A glutamate on an exposed strand of the probable chemoreceptor glutamine deamidase CheD offered an incoming binder a carboxylate ready to accept several hydrogen bonds. Around it lay open backbone edges, an alanine-rich helix and an arginine-bearing loop. The binder was a nanobody, numbered here sequentially along its chain rather than by an antibody scheme.

Target sequence: MTRSLSDDRPDDPADRTGSDAVADAEPTAVTGGPSADDRGRIKVGVGELAVTSEDATLTTSGLGSCVAVALVDERAGVRGLLHAMLPAGEGRTTAASRPAKYVDTGVDTLIAAIDDAGGDPRRLEARVAGGAEMLDLTDAVGPRNVERVGEVLDAAGVPIVASDVGDTVGRTVRFGPDGRLVVRAADGFERAI

Starting nanobody: QVQLVESGGGSVQAGGSLRLSCAASGNISSLKTMGWFRQGPGKEREGVASIFIRLDIPYYTDSVKGRFTISQDNAKNTIYLQMNSLKPEDTAMYFCAGWRSYVLSLSSDDGVNYWGRGTQVTVSS

Structure prediction before any mutation:
Amino acid sequence: MTRSLSDDRPDDPADRTGSDAVADAEPTAVTGGPSADDRGRIKVGVGELAVTSEDATLTTSGLGSCVAVALVDERAGVRGLLHAMLPAGEGRTTAASRPAKYVDTGVDTLIAAIDDAGGDPRRLEARVAGGAEMLDLTDAVGPRNVERVGEVLDAAGVPIVASDVGDTVGRTVRFGPDGRLVVRAADGFERAI
Amino acid sequence: QVQLVESGGGSVQAGGSLRLSCAASGNISSLKTMGWFRQGPGKEREGVASIFIRLDIPYYTDSVKGRFTISQDNAKNTIYLQMNSLKPEDTAMYFCAGWRSYVLSLSSDDGVNYWGRGTQVTVSS
Repeated sequence: MTRSLSDDRPDDPADRTGSDAVADAEPTAVTGGPSADDRGRIKVGVGELAVTSEDATLTTSGLGSCVAVALVDERAGVRGLLHAMLPAGEGRTTAASRPAKYVDTGVDTLIAAIDDAGGDPRRLEARVAGGAEMLDLTDAVGPRNVERVGEVLDAAGVPIVASDVGDTVGRTVRFGPDGRLVVRAADGFERAI
Repeated sequence: QVQLVESGGGSVQAGGSLRLSCAASGNISSLKTMGWFRQGPGKEREGVASIFIRLDIPYYTDSVKGRFTISQDNAKNTIYLQMNSLKPEDTAMYFCAGWRSYVLSLSSDDGVNYWGRGTQVTVSS
């Protein structure tokens, strides 16, 4: 069963209308703009994660069958973003491997880093995006990633408060200080969840 | 303010080894992640390895996995990069980086708060 989008209309952020331009080119920012270095951007690649207690925007792209897990403790102002590829690490998480490659070890590491940064795991809320279904030519990794995210977050007591998962489209996400996850699907629309 | 100072660069034949060091000073309690980037001739700067200081979790780019080891000595506020089985394509200026965030990401240098001046590594074929 494909989990549908949480809302069919995003809240009133700047992305409430359909995008008329794909932002595949970085906006050519005037270097004299506001203190971008105070807020910055942290790009999270495939099989990577980041946690910040500052106002940086966490971004990741290339979400086909991979899944993005965004966790926030709004009270503490601590956020984390994971881009996981596969459901389970099968016990190899402590080797010199990539803990963020897998949903189970990635979420565990994300929570541990949030805790160390001053967040409270008991206050975390999760937003999830990605997990596109490939046709029957694959192991259905996307749906398995989504299922595993639900299992791991439930075991950790972290509610999923919004999701944009499944379907057959690629996605890009931004996770800003407002605690909302902005999802842009390949169709060009952005929606905040 | 944090200051990062690299050392240990030099020239070596392919197959050889080097160990880089990066000593941190100043407000080091603010650092969550430290790591290494490199910039080869005519290339863009790319991530090499990073480590979560308090959690002691290392991360490596694919091209160095199995050959390089990042480690730390918290008593000296220093991270190391042990580079083994060096190849000519490892030739680069190596920069120490520091983040005030936990960043297990080497796909860009976004969010880096502090940079060292770099140390040159040259691997001859």

All structures and outcomes were computed, not measured, and real binding may differ.

In the starting model, the binder's CDR3 ran along a target strand, with Y102 and L104 making backbone hydrogen bonds to the target's V51 and L49. The glutamate, E48, bonded to the binder's Y59, S105, L106 and S107. CDR2 met the target helix at A112, A113 and D116. Each trial was compared with the parent sequence, the best design up to that point.

The first replacement was S105R, in CDR3, and the predicted outcome was a large decline in binding. Serine had hydrogen-bonded to the target's E48 and K43 backbone. Arginine kept the backbone bond but only lay against E48, forming no salt bridge despite its opposite charge. The nanobody docked differently, suggesting that this parent did not readily accommodate the longer side chain.

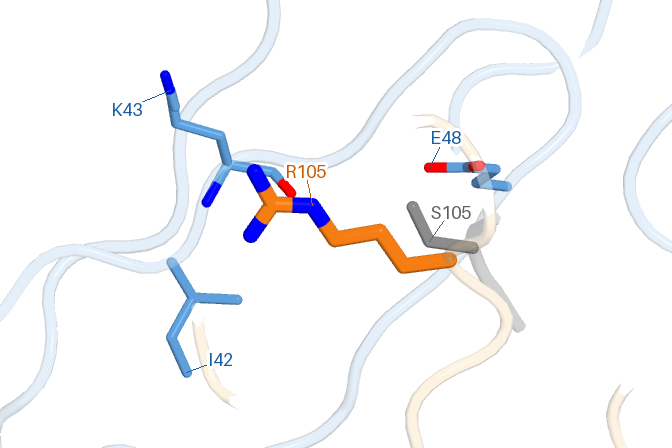
S105R near target I42, K43 and E48, with the old binder laid onto the new pose, the old side chain gray, the new one orange and target residues blue. Here and below, any dashes link polar atoms that lie close in one sampled model; the text follows the consensus of the predictions, so the two can differ.

Once S108L was introduced in CDR3, the nanobody became a much weaker predicted binder. Serine had only grazed the target's K43, and leucine found no lasting partner. The pose shifted, costing the salt bridge between binder D110 and target R41, so the harm seemed indirect.

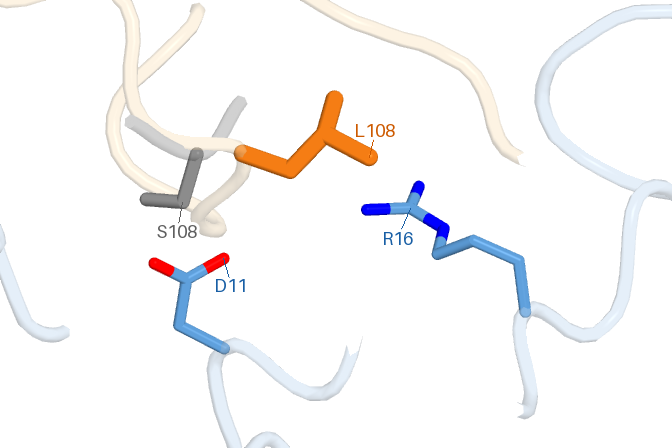
S108L with target D11 and R16, the old binder overlaid on the new pose.

With L104F in place, modelled binding fell sharply. Phenylalanine kept leucine's backbone bond and contact with target L49, and also reached E48 and P99. However, the binder moved and its neighboring S105 no longer nestled against E48. The ring may have been too bulky for the middle of the paired strand.

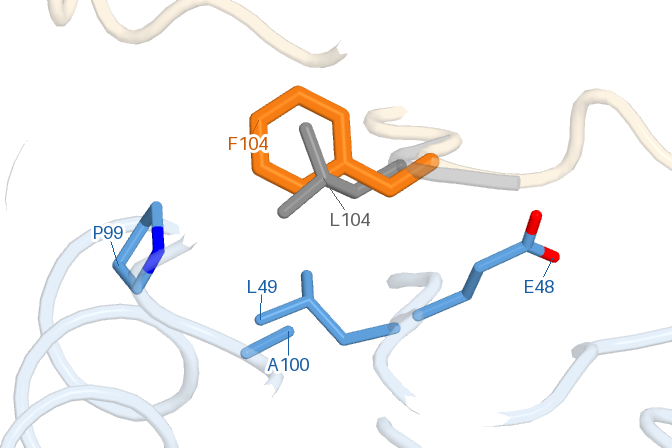
L104F beside target E48, L49, P99 and A100.

Where R100D was made in CDR3, predicted affinity slipped. A salt bridge to target E54 gave way to two nearby negative charges, and binder S101 lost its hydrogen bond to target T52. Losing an attraction while adding a repulsion was a plausible cause.

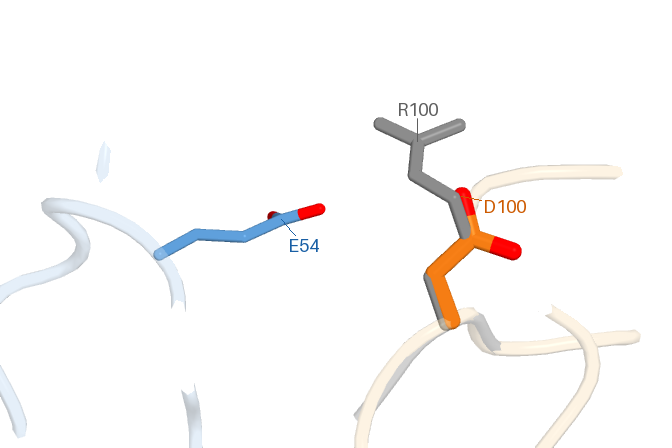
R100D and target E54, the old binder overlaid on the new pose.

The S108D variant was predicted to be an impaired binder. Aspartate might have paired with the target's positive K43, but it merely brushed that residue, as serine had. The pose shifted, and the contacts gave no clear explanation.

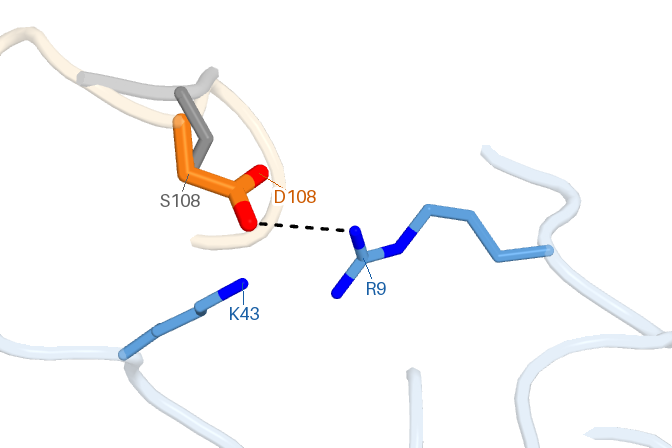
S108D with target R9 and K43, the old binder overlaid on the new pose.

The next replacement was S108Q, and the computed outcome was a decline. Glutamine did rest against target K43, but the binder's D110 again lost its salt bridge to R41. Since hydrophobic, acidic and neutral polar replacements had all moved the pose, serine's small size probably suited this part of the loop.

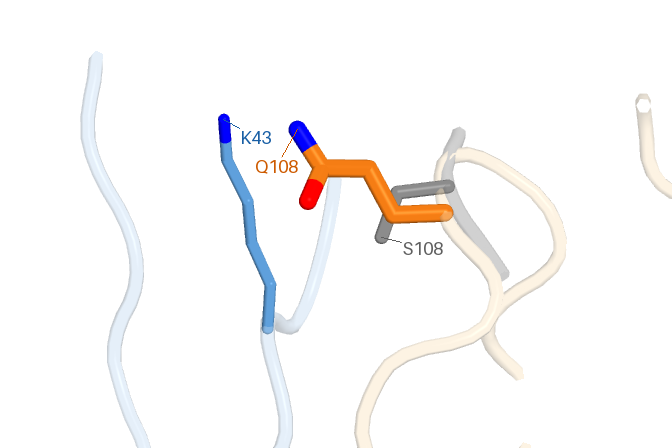
S108Q beside target K43.

Once S101G was introduced in CDR3, predicted binding became far weaker. Serine had touched and hydrogen-bonded to target T52, whereas glycine only skimmed V51. Binder R100, V103 and S105 also lost close contacts. Removing the side chain probably cost a polar anchor and loosened the loop.

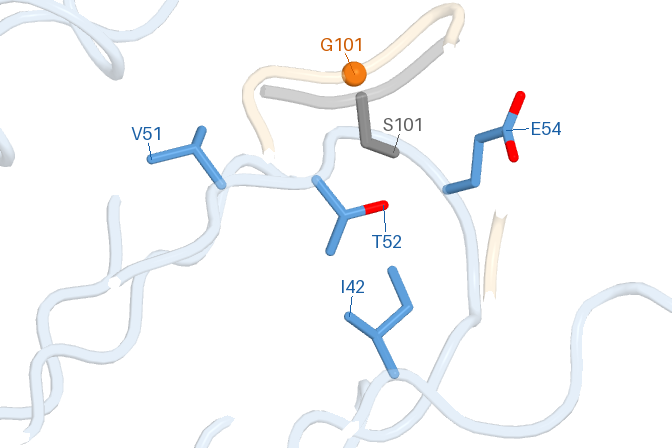
S101G among target I42, V51, T52 and E54.

With Y59V in CDR2, expected binding fell. Tyrosine had reached target E48 with its ring and hydroxyl, while the shorter valine lay against R98 instead. Binder Y102 gained contacts in the shifted pose, but these apparently did not repay the loss of hydrogen bonds from Y59 to E48 and from binder S105 to the K43 backbone.

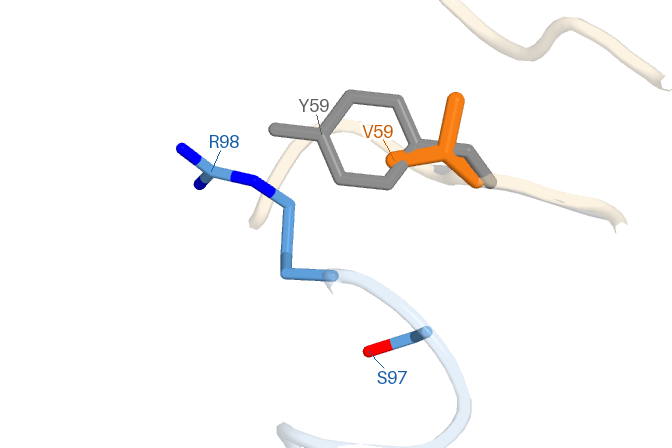
Y59V with target S97 and R98, the old binder overlaid on the new pose.

Where G111F was made in CDR3, modelled affinity dropped steeply. Phenylalanine spread across the target's G40, R41, I42 and A56, but glycine's backbone bond to R41 disappeared, as did the salt bridge from binder D110. The added bulk seemed to displace the loop.

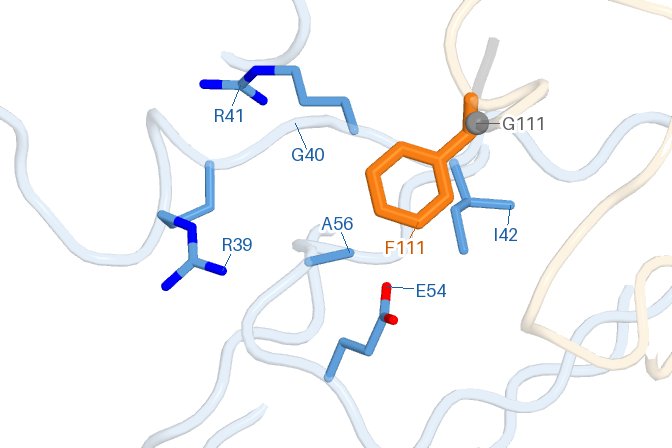
G111F with target R39, G40, R41, I42, E54 and A56, the old binder overlaid on the new pose.

The S101E variant was predicted to be an improved binder and became the parent sequence. Glutamate kept the hydrogen bond to target T52 and added another to the S53 backbone. Its reach apparently outweighed the negative charge it brought near target E54. As the pose adjusted, binder S107 gained a backbone bond to E48, and D110 traded its R41 salt bridge for a bond to the K43 backbone.

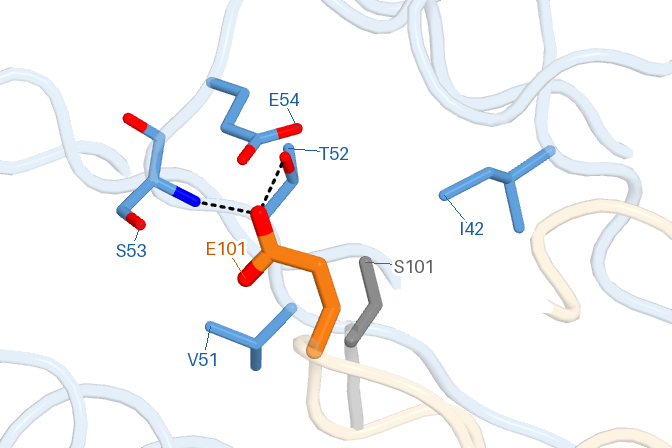
S101E among target I42, V51, T52, S53 and E54.

The replacement Y102H followed, and the predicted outcome was an improvement, so it too was carried forward. Histidine retained tyrosine's bonds to the target's V51 backbone and D116, and added close contact with V51 and A117. The smaller ring probably fitted better between strand and helix. Binder Y60 also gained a backbone bond with target S97.

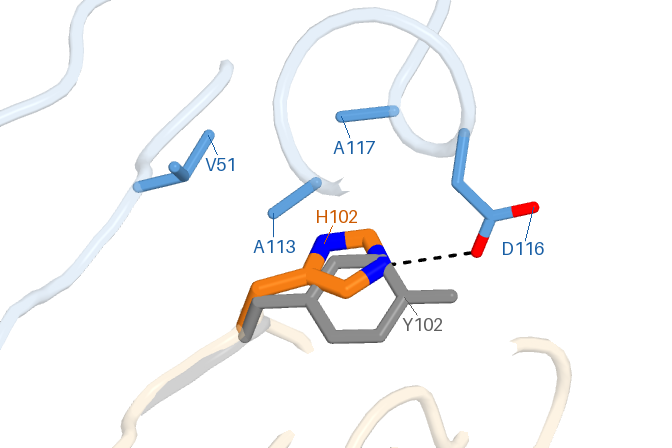
Y102H between target V51, A113, D116 and A117.

Once K32R, H102P and S105R were introduced together, the nanobody became a weaker predicted binder. In CDR1, arginine turned a glancing contact into a salt bridge with target D116. Proline kept the V51 backbone bond but lost histidine's bond to D116, and R105 gave up serine's bond to E48 while reaching target I42 and A50. Binder F52 and L55 lost contacts with L49 and A113, respectively. No single replacement could be blamed.

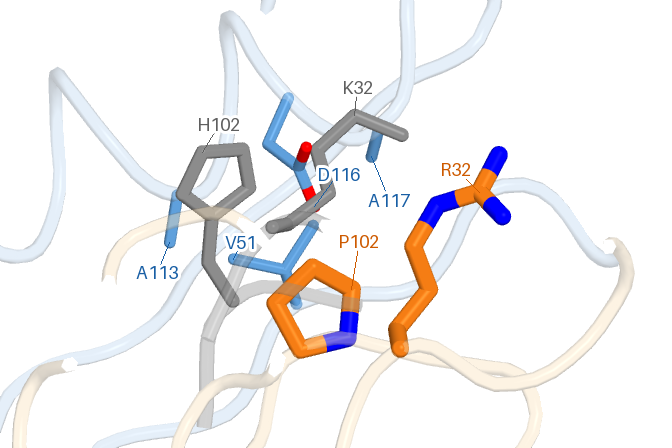
H102P and K32R with target V51, A113, D116 and A117.

With R54E, Y59K and S105E in place, predicted binding fell heavily, and the model could not place the nanobody reliably. In the parent sequence, R54 had formed a salt bridge with target D116, and Y59 and S105 had hydrogen-bonded to E48. Introducing acids opposite both target acids could have caused repulsion, although no dependable structure confirmed this.

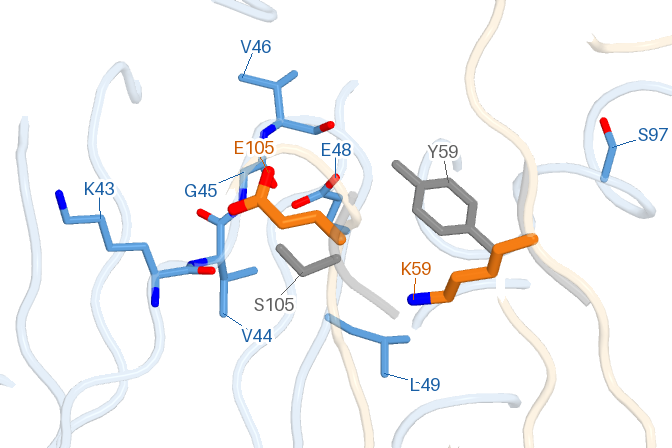
S105E and Y59K overlaid on the earlier design's pose, with target K43, V44, G45, V46, E48, L49 and S97.

Where S105D, S108R and G111S were made, computed affinity dropped markedly. Aspartate lost both of serine's hydrogen bonds and sat close to the target's negative E48, while arginine lay against its positive K43. Position 111 had no steady contact before or after. The two like-charge pairings were likely contributors, though neither was isolated.

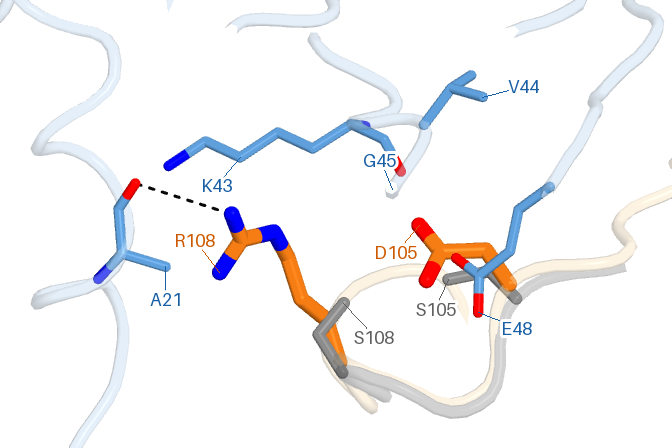
S105D and S108R with target A21, K43, V44, G45 and E48, the old binder overlaid on the new pose.

The L106Y variant, altered in CDR3, was predicted to be an impaired binder. Tyrosine kept leucine's backbone bond to target E48 and also leaned against it, but binder Y59 lost its hydrogen bond to that glutamate. The ring may have crowded E48's existing partners.

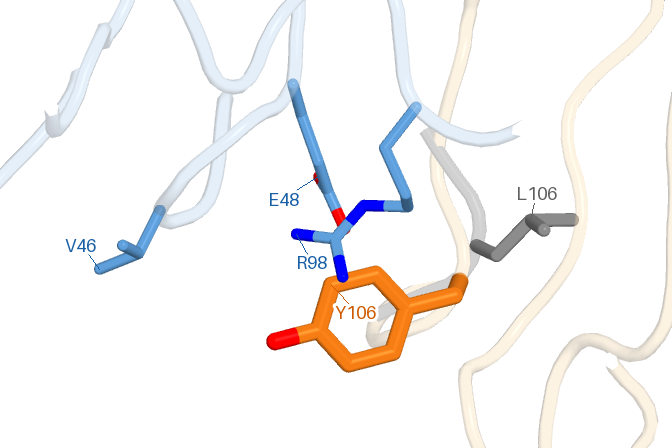
L106Y beside target V46, E48 and R98.

The replacements F52I, H102P and S105R were made together, and the predicted outcome was an improvement, giving a new parent sequence. In CDR2, isoleucine gave up phenylalanine's contacts with target L49 and A113 and only grazed D116. Proline held the V51 backbone bond and sat against V51, A113 and A117. Arginine left E48 and lay along target I42 and A50, still bonding to the K43 backbone. Binder K32 gained a bond to the D116 backbone, and E101 exchanged its T52 bond for one to S53.

This set differed from the earlier H102P and S105R combination only in carrying F52I instead of K32R. The smaller isoleucine may have let the loops settle, but none of the three replacements could be credited alone.

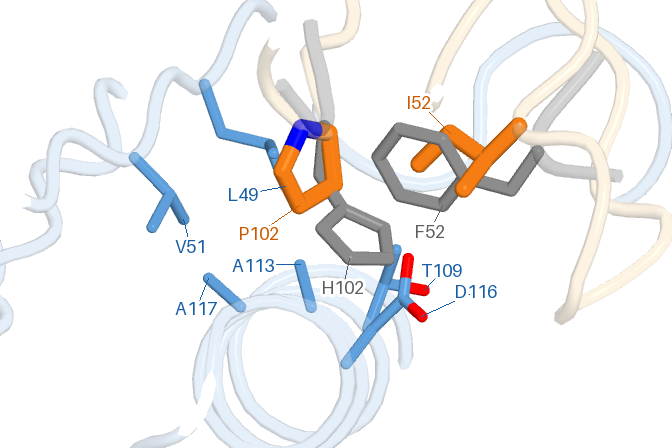
H102P and F52I with target L49, V51, T109, A113, D116 and A117.

That design was the best overall. It carried F52I, S101E, Y102P and S105R relative to the start, had a confidently modelled interface, and was predicted to bind far better.

Final nanobody: QVQLVESGGGSVQAGGSLRLSCAASGNISSLKTMGWFRQGPGKEREGVASIIIRLDIPYYTDSVKGRFTISQDNAKNTIYLQMNSLKPEDTAMYFCAGWREPVLRLSSDDGVNYWGRGTQVTVSS

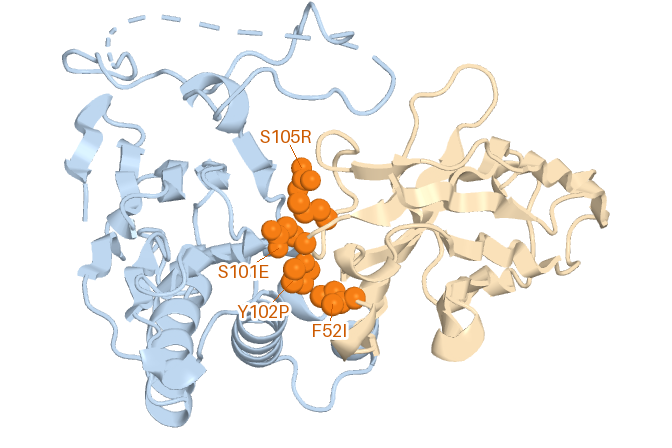
The final complex, with the target pale blue, the binder pale orange and side chains that differ from the start as orange spheres.

For this target, the predictions favored a CDR3 paired through its backbone with target V51 and L49, using a compact ring (histidine, or proline in combination) at binder position 102 and leucine at 104. Position 101 did best with a glutamate that reached the target's T52 and S53. Target E48 was served by hydrogen bonds from binder Y59, S107 and the L106 backbone. On the flanks, binder R54 and L55 held the helix, while Y60 and D62 engaged target S97 and R98. Position 105 depended on context, with arginine favored only alongside I52 and P102.

The predictions disfavored larger side chains at binder positions 104, 106, 108 and 111, even where they added contacts, and also disfavored glycine at 101, valine at 59 and aspartate at 100. Combinations that placed acids opposite target E48 or D116, or a base against K43, also fared poorly.